Target, an alpha-glycerophosphate oxidase C-terminal domain-containing protein from Pseudomonadota: MPGGDFPVDGYEREVERLGAKHAYLDAALARRLIRLYGTCAAELLGDAKKTEDLGRQFGAGLSEREVTWLREKEFAATADDVLWRRTKLGLRLDAKQADELAAWLAA

Starting antibody Fv: VH: EVQLVQSGAEVKKPGSSVKVSCKASGYKANFGFRHWVRQAPGQSLEWIGYIDTLDGIADYNQKFKNRATLTVDNPTNTAYMELSSLRSEDTAFYYCVNRQRFPNYWGQGTLVTVSS VL: DIQLTQSPSTLSASVGDRVTITCRASESLSDYDIDDLTWFQQKPGKAPKLLMYAGSNLQSGVPSRFSGSGSGTEFTLTISSLQPDDFATYYCQQSYSVPYSFGQGTKVEVK

In silico complex, binder last:
Amino acid sequence: MPGGDFPVDGYEREVERLGAKHAYLDAALARRLIRLYGTCAAELLGDAKKTEDLGRQFGAGLSEREVTWLREKEFAATADDVLWRRTKLGLRLDAKQADELAAWLAA
Amino acid sequence: EVQLVQSGAEVKKPGSSVKVSCKASGYKANFGFRHWVRQAPGQSLEWIGYIDTLDGIADYNQKFKNRATLTVDNPTNTAYMELSSLRSEDTAFYYCVNRQRFPNYWGQGTLVTVSS
Amino acid sequence: DIQLTQSPSTLSASVGDRVTITCRASESLSDYDIDDLTWFQQKPGKAPKLLMYAGSNLQSGVPSRFSGSGSGTEFTLTISSLQPDDFATYYCQQSYSVPYSFGQGTKVEVK
Repeated sequence: MPGGDFPVDGYEREVERLGAKHAYLDAALARRLIRLYGTCAAELLGDAKKTEDLGRQFGAGLSEREVTWLREKEFAATADDVLWRRTKLGLRLDAKQADELAAWLAA
Repeated sequence: EVQLVQSGAEVKKPGSSVKVSCKASGYKANFGFRHWVRQAPGQSLEWIGYIDTLDGIADYNQKFKNRATLTVDNPTNTAYMELSSLRSEDTAFYYCVNRQRFPNYWGQGTLVTVSS
Repeated sequence: DIQLTQSPSTLSASVGDRVTITCRASESLSDYDIDDLTWFQQKPGKAPKLLMYAGSNLQSGVPSRFSGSGSGTEFTLTISSLQPDDFATYYCQQSYSVPYSFGQGTKVEVK
């Protein structure tokens, strides 16, 4: 089972492996997931076969699957936890997108 | 199809630097990792390093870390390898290699000759 | 650092022969049942050409007489029936850990 640590000299290997299993990911998203989650990126994506399997999209490649992982495994409770503390995607989402994420997390 | 076209052969004096270019053609989007590999005449291949063309993350063979610099210019789809403080043992064919998932596409090679 | 040792260094063979080339790694190249071992073919004056990746996967456009096997520390490249186009030098490469490295090569030449 993949651990949570990012290997120091395994970056290219892990990006290539994730992309081979999840061909629907664009290149930037695969890299972001490996940077943030290391070998746990594969567990986060699970059995998804296409972008739609990741659920609701909140913008900038942030999916319901990723937010669920952050909430359940890394204890991100609020939109600020997700957008600023865990992913830094707050620079890429507009206010409406951030509000939609916050509403989803509160439900 | 993907093609990598490298700059032409160079003759250099010891102590100087060389900068080899590697232009990608036929790409629509998403570059992979651009590797650099050299081969002295009659010898095996030696890995220099790679650069991730999307975000600039690079890693180097420690043997070259103080002398090699890998860069990319995304507007022109061109990667560069600069090797400084050249010695005669740096005489080799230098190849760029594009690695995206599993396919490998090699440039044609650039002969760098280091002699007085 | 991971060293790759190929055997034999030179191999003399005739058209139609079954040819086997071995690559031994100083450390395991396997992670989650994936082997980071690649095979290349090189002819004089040409860049290397990809044959096999991830130990046993045949690259598109490479004839099916080429196959790869092995895992961990020992890998083989097999040519089931050698053809005139197959006389060349063959290299293995590991991409498991930096610095990436190549075997010393195996030259397959006419008997």

The site was mostly helical, running from target Y11 through E12, R13, E16 and R17 into a loop around A23, then on to R31 and R35. VH loops met Y11, E12 and R31, while VL loops met E12, R13 and R17. Antibody residues carry VH or VL here, unprefixed residues belong to the target, and numbering is sequential along each chain. All structures and binding outcomes below came from computation, not from experiment.

The first variant, D to K at position 52 of VH, was predicted to destabilize the complex severely. The aspartate had formed a salt bridge with R31 and a hydrogen bond to Y11. Lysine yielded no reliable pose, plausibly because it brought a positive charge up against the arginine.

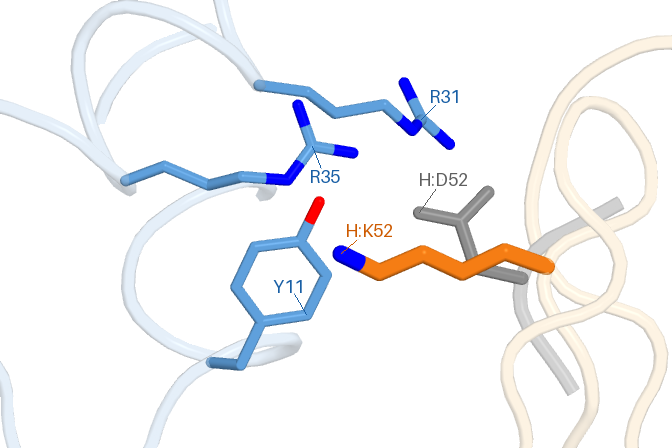
VH D to K at position 52, laid onto the earlier pose near Y11, R31 and R35, with the old side chain gray, the new one orange and target residues blue. These views use one predicted model apiece and draw its polar contacts as dashes; the text goes by what most predictions agree on, which may be fewer bonds.

With Y to L at position 50 of VH, predicted affinity decreased sharply. The tyrosine had rested against E12, and with leucine the model could not place the antibody with confidence. A branched aliphatic side chain may be a poor replacement for the broad ring.

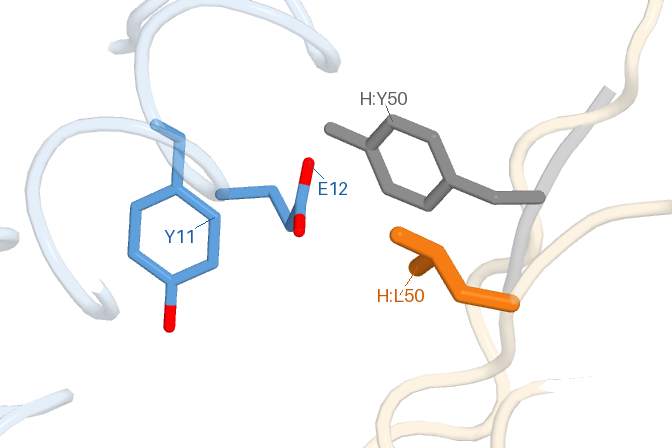
VH Y to L at position 50, with target Y11 and E12.

N to S at position 104 of VH strengthened the modelled interaction, and this variant became the running best. Neither residue touched the target consistently, so the effect was probably indirect, perhaps through the shape of CDR-H3. Backbone hydrogen bonds appeared from VH F31 to R31 and from VH F102 to E16, while VH D52 lost its bond to Y11.

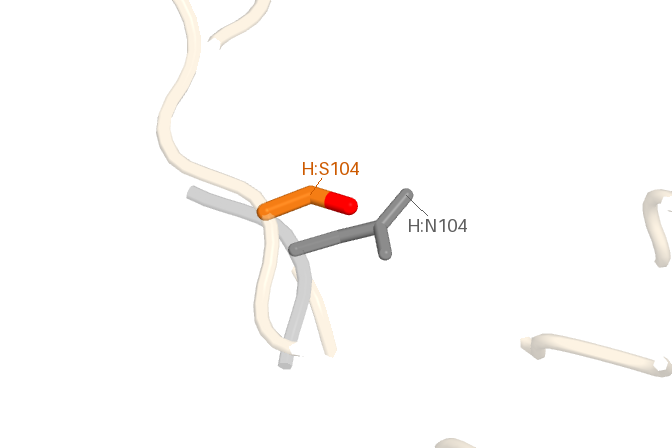
VH N to S at position 104, with no target residue near enough to draw.

For R to L at position 101 of VH, the predicted effect was negative. The arginine had hydrogen-bonded to the backbone of A23 and L25, and through its own backbone to E16. Leucine lay against G19, L25, D26, A27 and A30, but this packing apparently could not make up for the polar contacts.

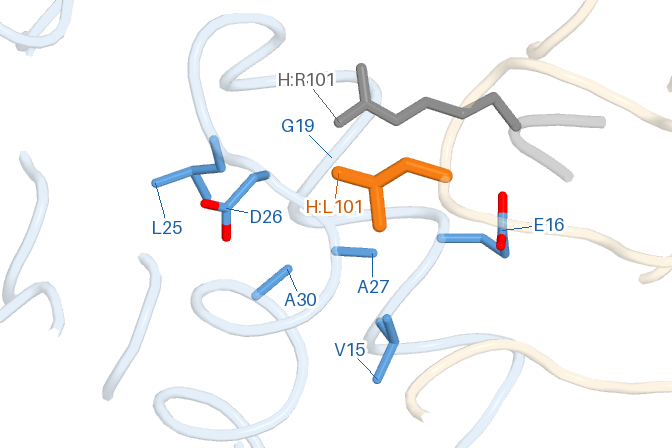
VH R to L at position 101, with target residues including E16, G19, L25 and A27.

I to V at position 57 of VH left predicted affinity essentially unchanged, and isoleucine stayed. Both side chains packed against Y11, suggesting that the extra methyl group added little.

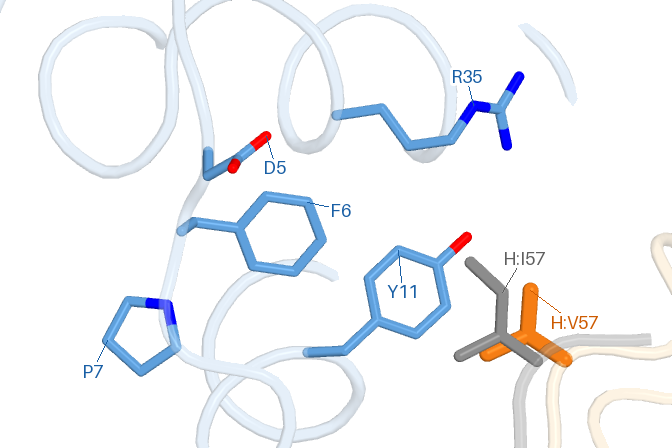
VH I to V at position 57, with target F6, P7, Y11 and R35 among those drawn.

The modelled interaction became far weaker with F to N at position 33 of VH. Phenylalanine had nestled among Y11, E12, V15 and R31, and no dependable pose emerged without it. A small polar amide probably could not cover that surface.

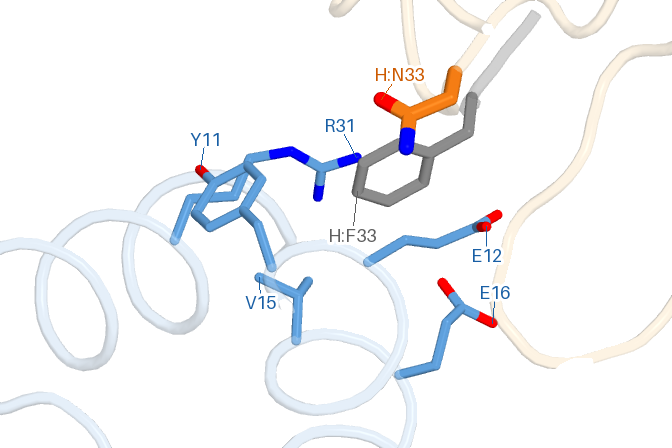
VH F to N at position 33, laid onto the earlier pose near Y11, E12, V15, E16 and R31.

R to V at position 101 of VH was predicted to destabilize the complex. Valine retained the backbone hydrogen bond to E16 and touched G19, but the bonds to A23 and L25 were gone. As with leucine, the likely cost was a side chain with no hydrogen-bond donors to offer the target loop.

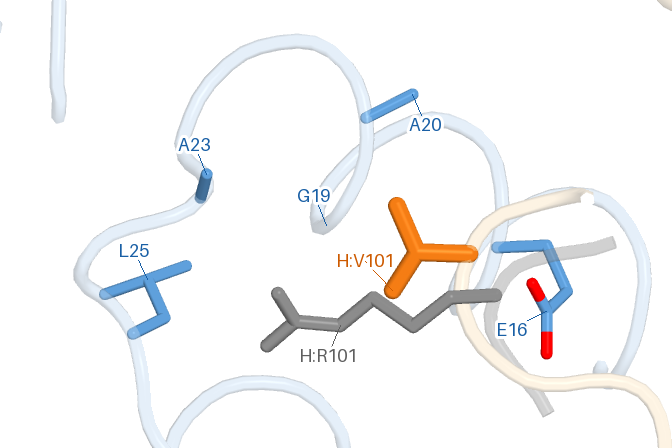
VH R to V at position 101, with target E16, G19, A20, A23 and L25.

Predicted affinity increased with Q to F at position 100 of VH, which joined VH S104 in the running best. Glutamine had only grazed E16, and phenylalanine made no lasting target contact. Its neighbours changed partners, however: the salt bridge of VH R99 moved from E12 to E16, and VH R101 paired with E12. The ring may have acted by repositioning the loop.

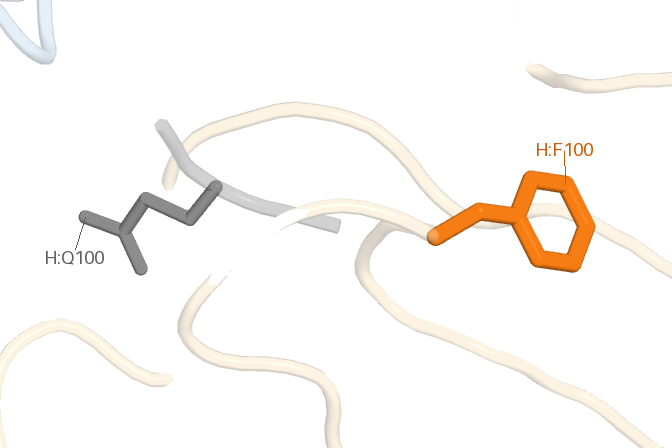
VH Q to F at position 100, with the old binder laid onto the new pose and no target residue within drawing range.

D to L at position 52 of VH had a strongly negative predicted effect. The aspartate's salt bridge to R31 was impossible for leucine, and the pose became uncertain. Since a neutral residue fared badly here just as lysine had, the negative charge itself seemed to matter.

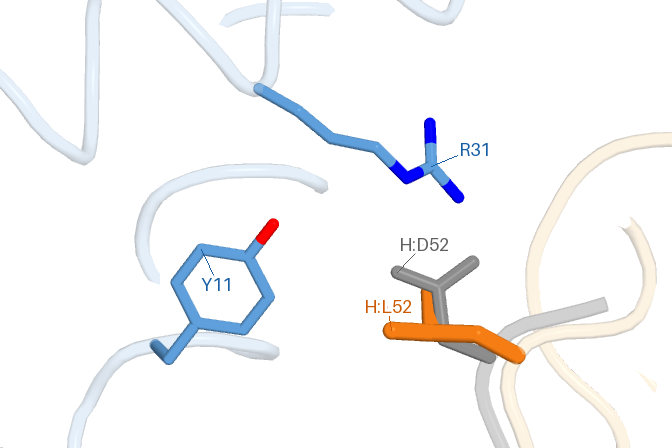
VH D to L at position 52, laid onto the earlier pose near Y11 and R31.

With Y to P at position 32 of VL, the modelled interaction stayed about as strong, and the substitution was not kept. Tyrosine had packed against T39 and hydrogen-bonded to it, whereas proline had no persistent target contact. That peripheral contact appeared dispensable.

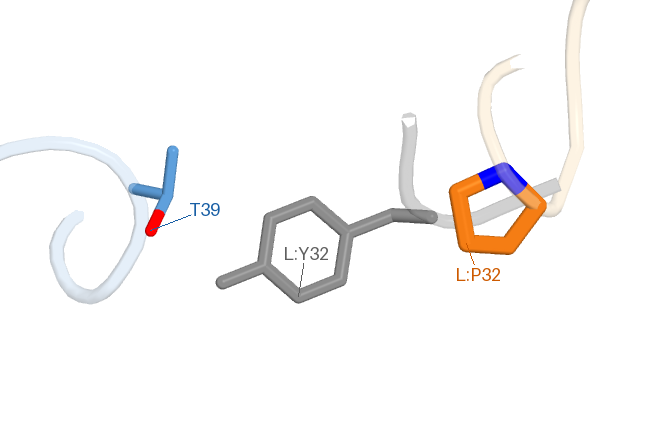
VL Y to P at position 32, with target T39.

F to W at position 33 of VH greatly decreased predicted affinity. Phenylalanine had fitted against Y11, E12, V15 and E16, but tryptophan gave no trustworthy pose. Taken with the asparagine variant, this suggested a space suited to a nonpolar ring of phenylalanine's size.

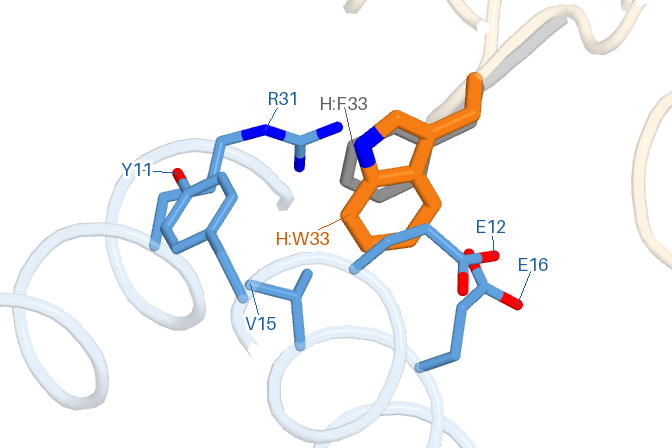
VH F to W at position 33, laid onto the earlier pose near Y11, E12, V15, E16 and R31.

The predicted effect of R to E at position 101 of VH was heavily negative. In the running best, the arginine had formed a salt bridge with E12 and leaned on E16, while glutamate merely brushed R17. Besides lacking arginine's donors, it was probably repelled by the two target glutamates, which would explain a larger loss than with leucine or valine.

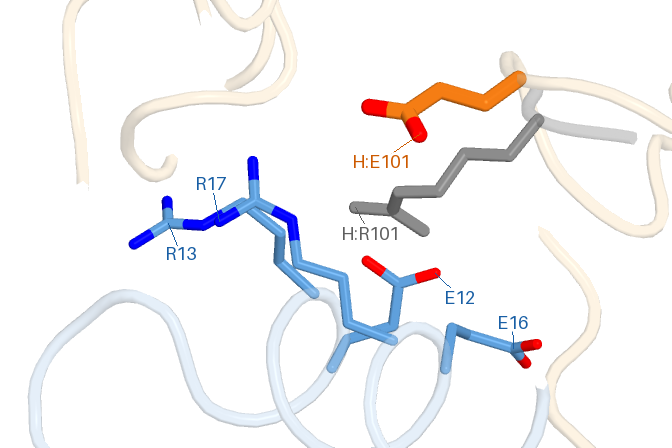
VH R to E at position 101, with target E12, R13, E16 and R17.

Y to V at position 50 of VH weakened the modelled interaction. Valine still touched E12, as tyrosine had, but VH L54 lost contact with A27 and A28, and VH R99 lost its salt bridge to E16. The ring may have helped position the surrounding loops. The contacts did not explain why valine cost less than leucine.

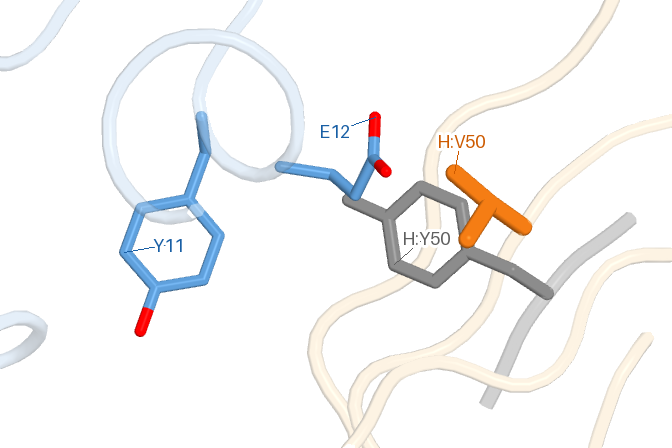
VH Y to V at position 50, with target Y11 and E12.

S to F at position 95 of VL was predicted to destabilize the complex substantially. Both residues made only glancing contact with R13, so direct contacts did not account for the result. The bulky ring may have crowded neighbouring antibody loops.

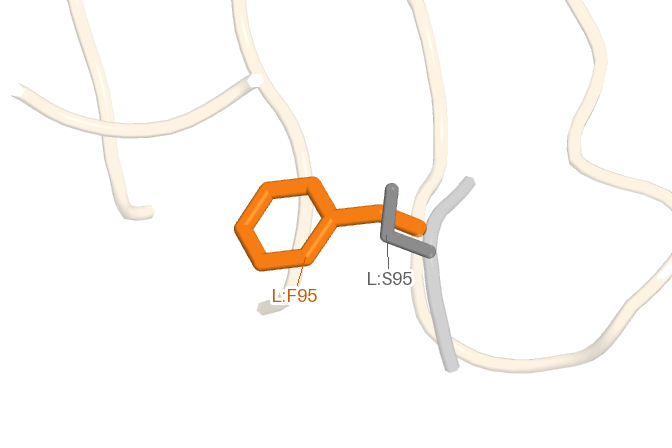
VL S to F at position 95, with no target residue close enough to show.

With D to I at position 55 of VH, the modelled interaction got stronger, and the substitution entered the running best. The aspartate had formed a salt bridge with R35 in the starting design but by now had no stable target contact. Isoleucine packed against R35, and VH D52 and VH I57 gained packing on Y11. An arginine has a nonpolar stem as well as a charged tip, which may be why a hydrophobic partner suited it.

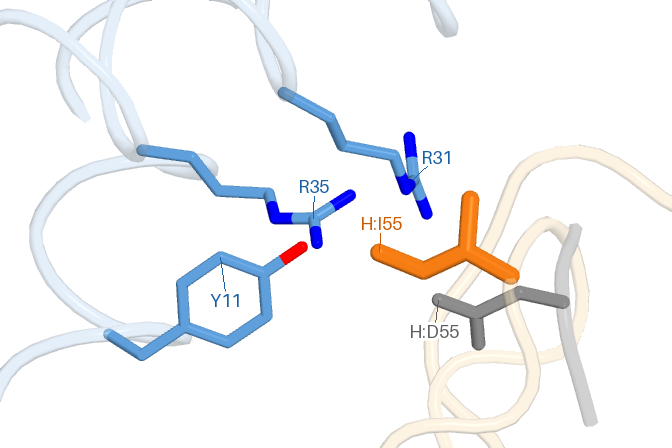
VH D to I at position 55, with target Y11, R31 and R35.

Y to P at position 50 of VH brought a steep decrease in predicted affinity. Tyrosine had covered both Y11 and E12, while proline reached only E12, and VH F33 lost its packing on R31. Proline removed the aromatic ring and may also have distorted the backbone.

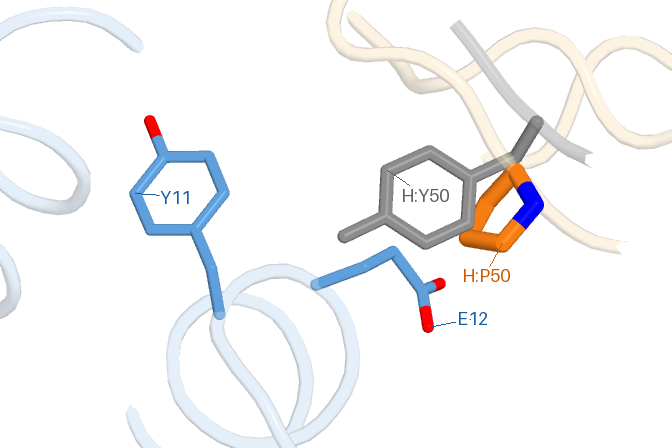
VH Y to P at position 50, with target Y11 and E12.

The best design overall carried three VH substitutions: D to I at position 55, Q to F at position 100 and N to S at position 104. Its predicted affinity was far higher than that of the start, and its interface was modelled with confidence.

Final sequence: VH: EVQLVQSGAEVKKPGSSVKVSCKASGYKANFGFRHWVRQAPGQSLEWIGYIDTLIGIADYNQKFKNRATLTVDNPTNTAYMELSSLRSEDTAFYYCVNRFRFPSYWGQGTLVTVSS VL: DIQLTQSPSTLSASVGDRVTITCRASESLSDYDIDDLTWFQQKPGKAPKLLMYAGSNLQSGVPSRFSGSGSGTEFTLTISSLQPDDFATYYCQQSYSVPYSFGQGTKVEVK

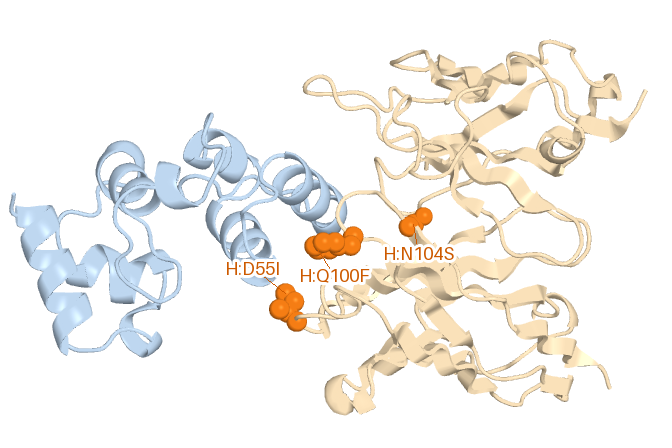
The whole final complex, with the target pale blue, the antibody pale orange and the side chains that differ from the start as orange spheres.

For this target, the predictions favored phenylalanine at VH 33 and tyrosine at VH 50 over the Y11 and E12 patch, and aspartate at VH 52 facing R31. They also favored arginine at VH 101, which in the final model again bonded to the backbone of A23 and L25. Isoleucine suited VH 55 beside R35, and VH F100 and VH S104 seemed to help indirectly. Other polar contacts were present but never tested by substitution: VH H35 and VL Y100 with E12, VH R99 with E12 and E16, and VL D31 and VL D36 with R17.

The predictions tolerated valine at VH 57 and proline at VL 32. They argued against removing the charge at VH 52, placing aliphatic or acidic residues at VH 101, giving up the aromatic ring at VH 50, using a small polar or larger aromatic side chain at VH 33, and adding a bulky ring at VL 95.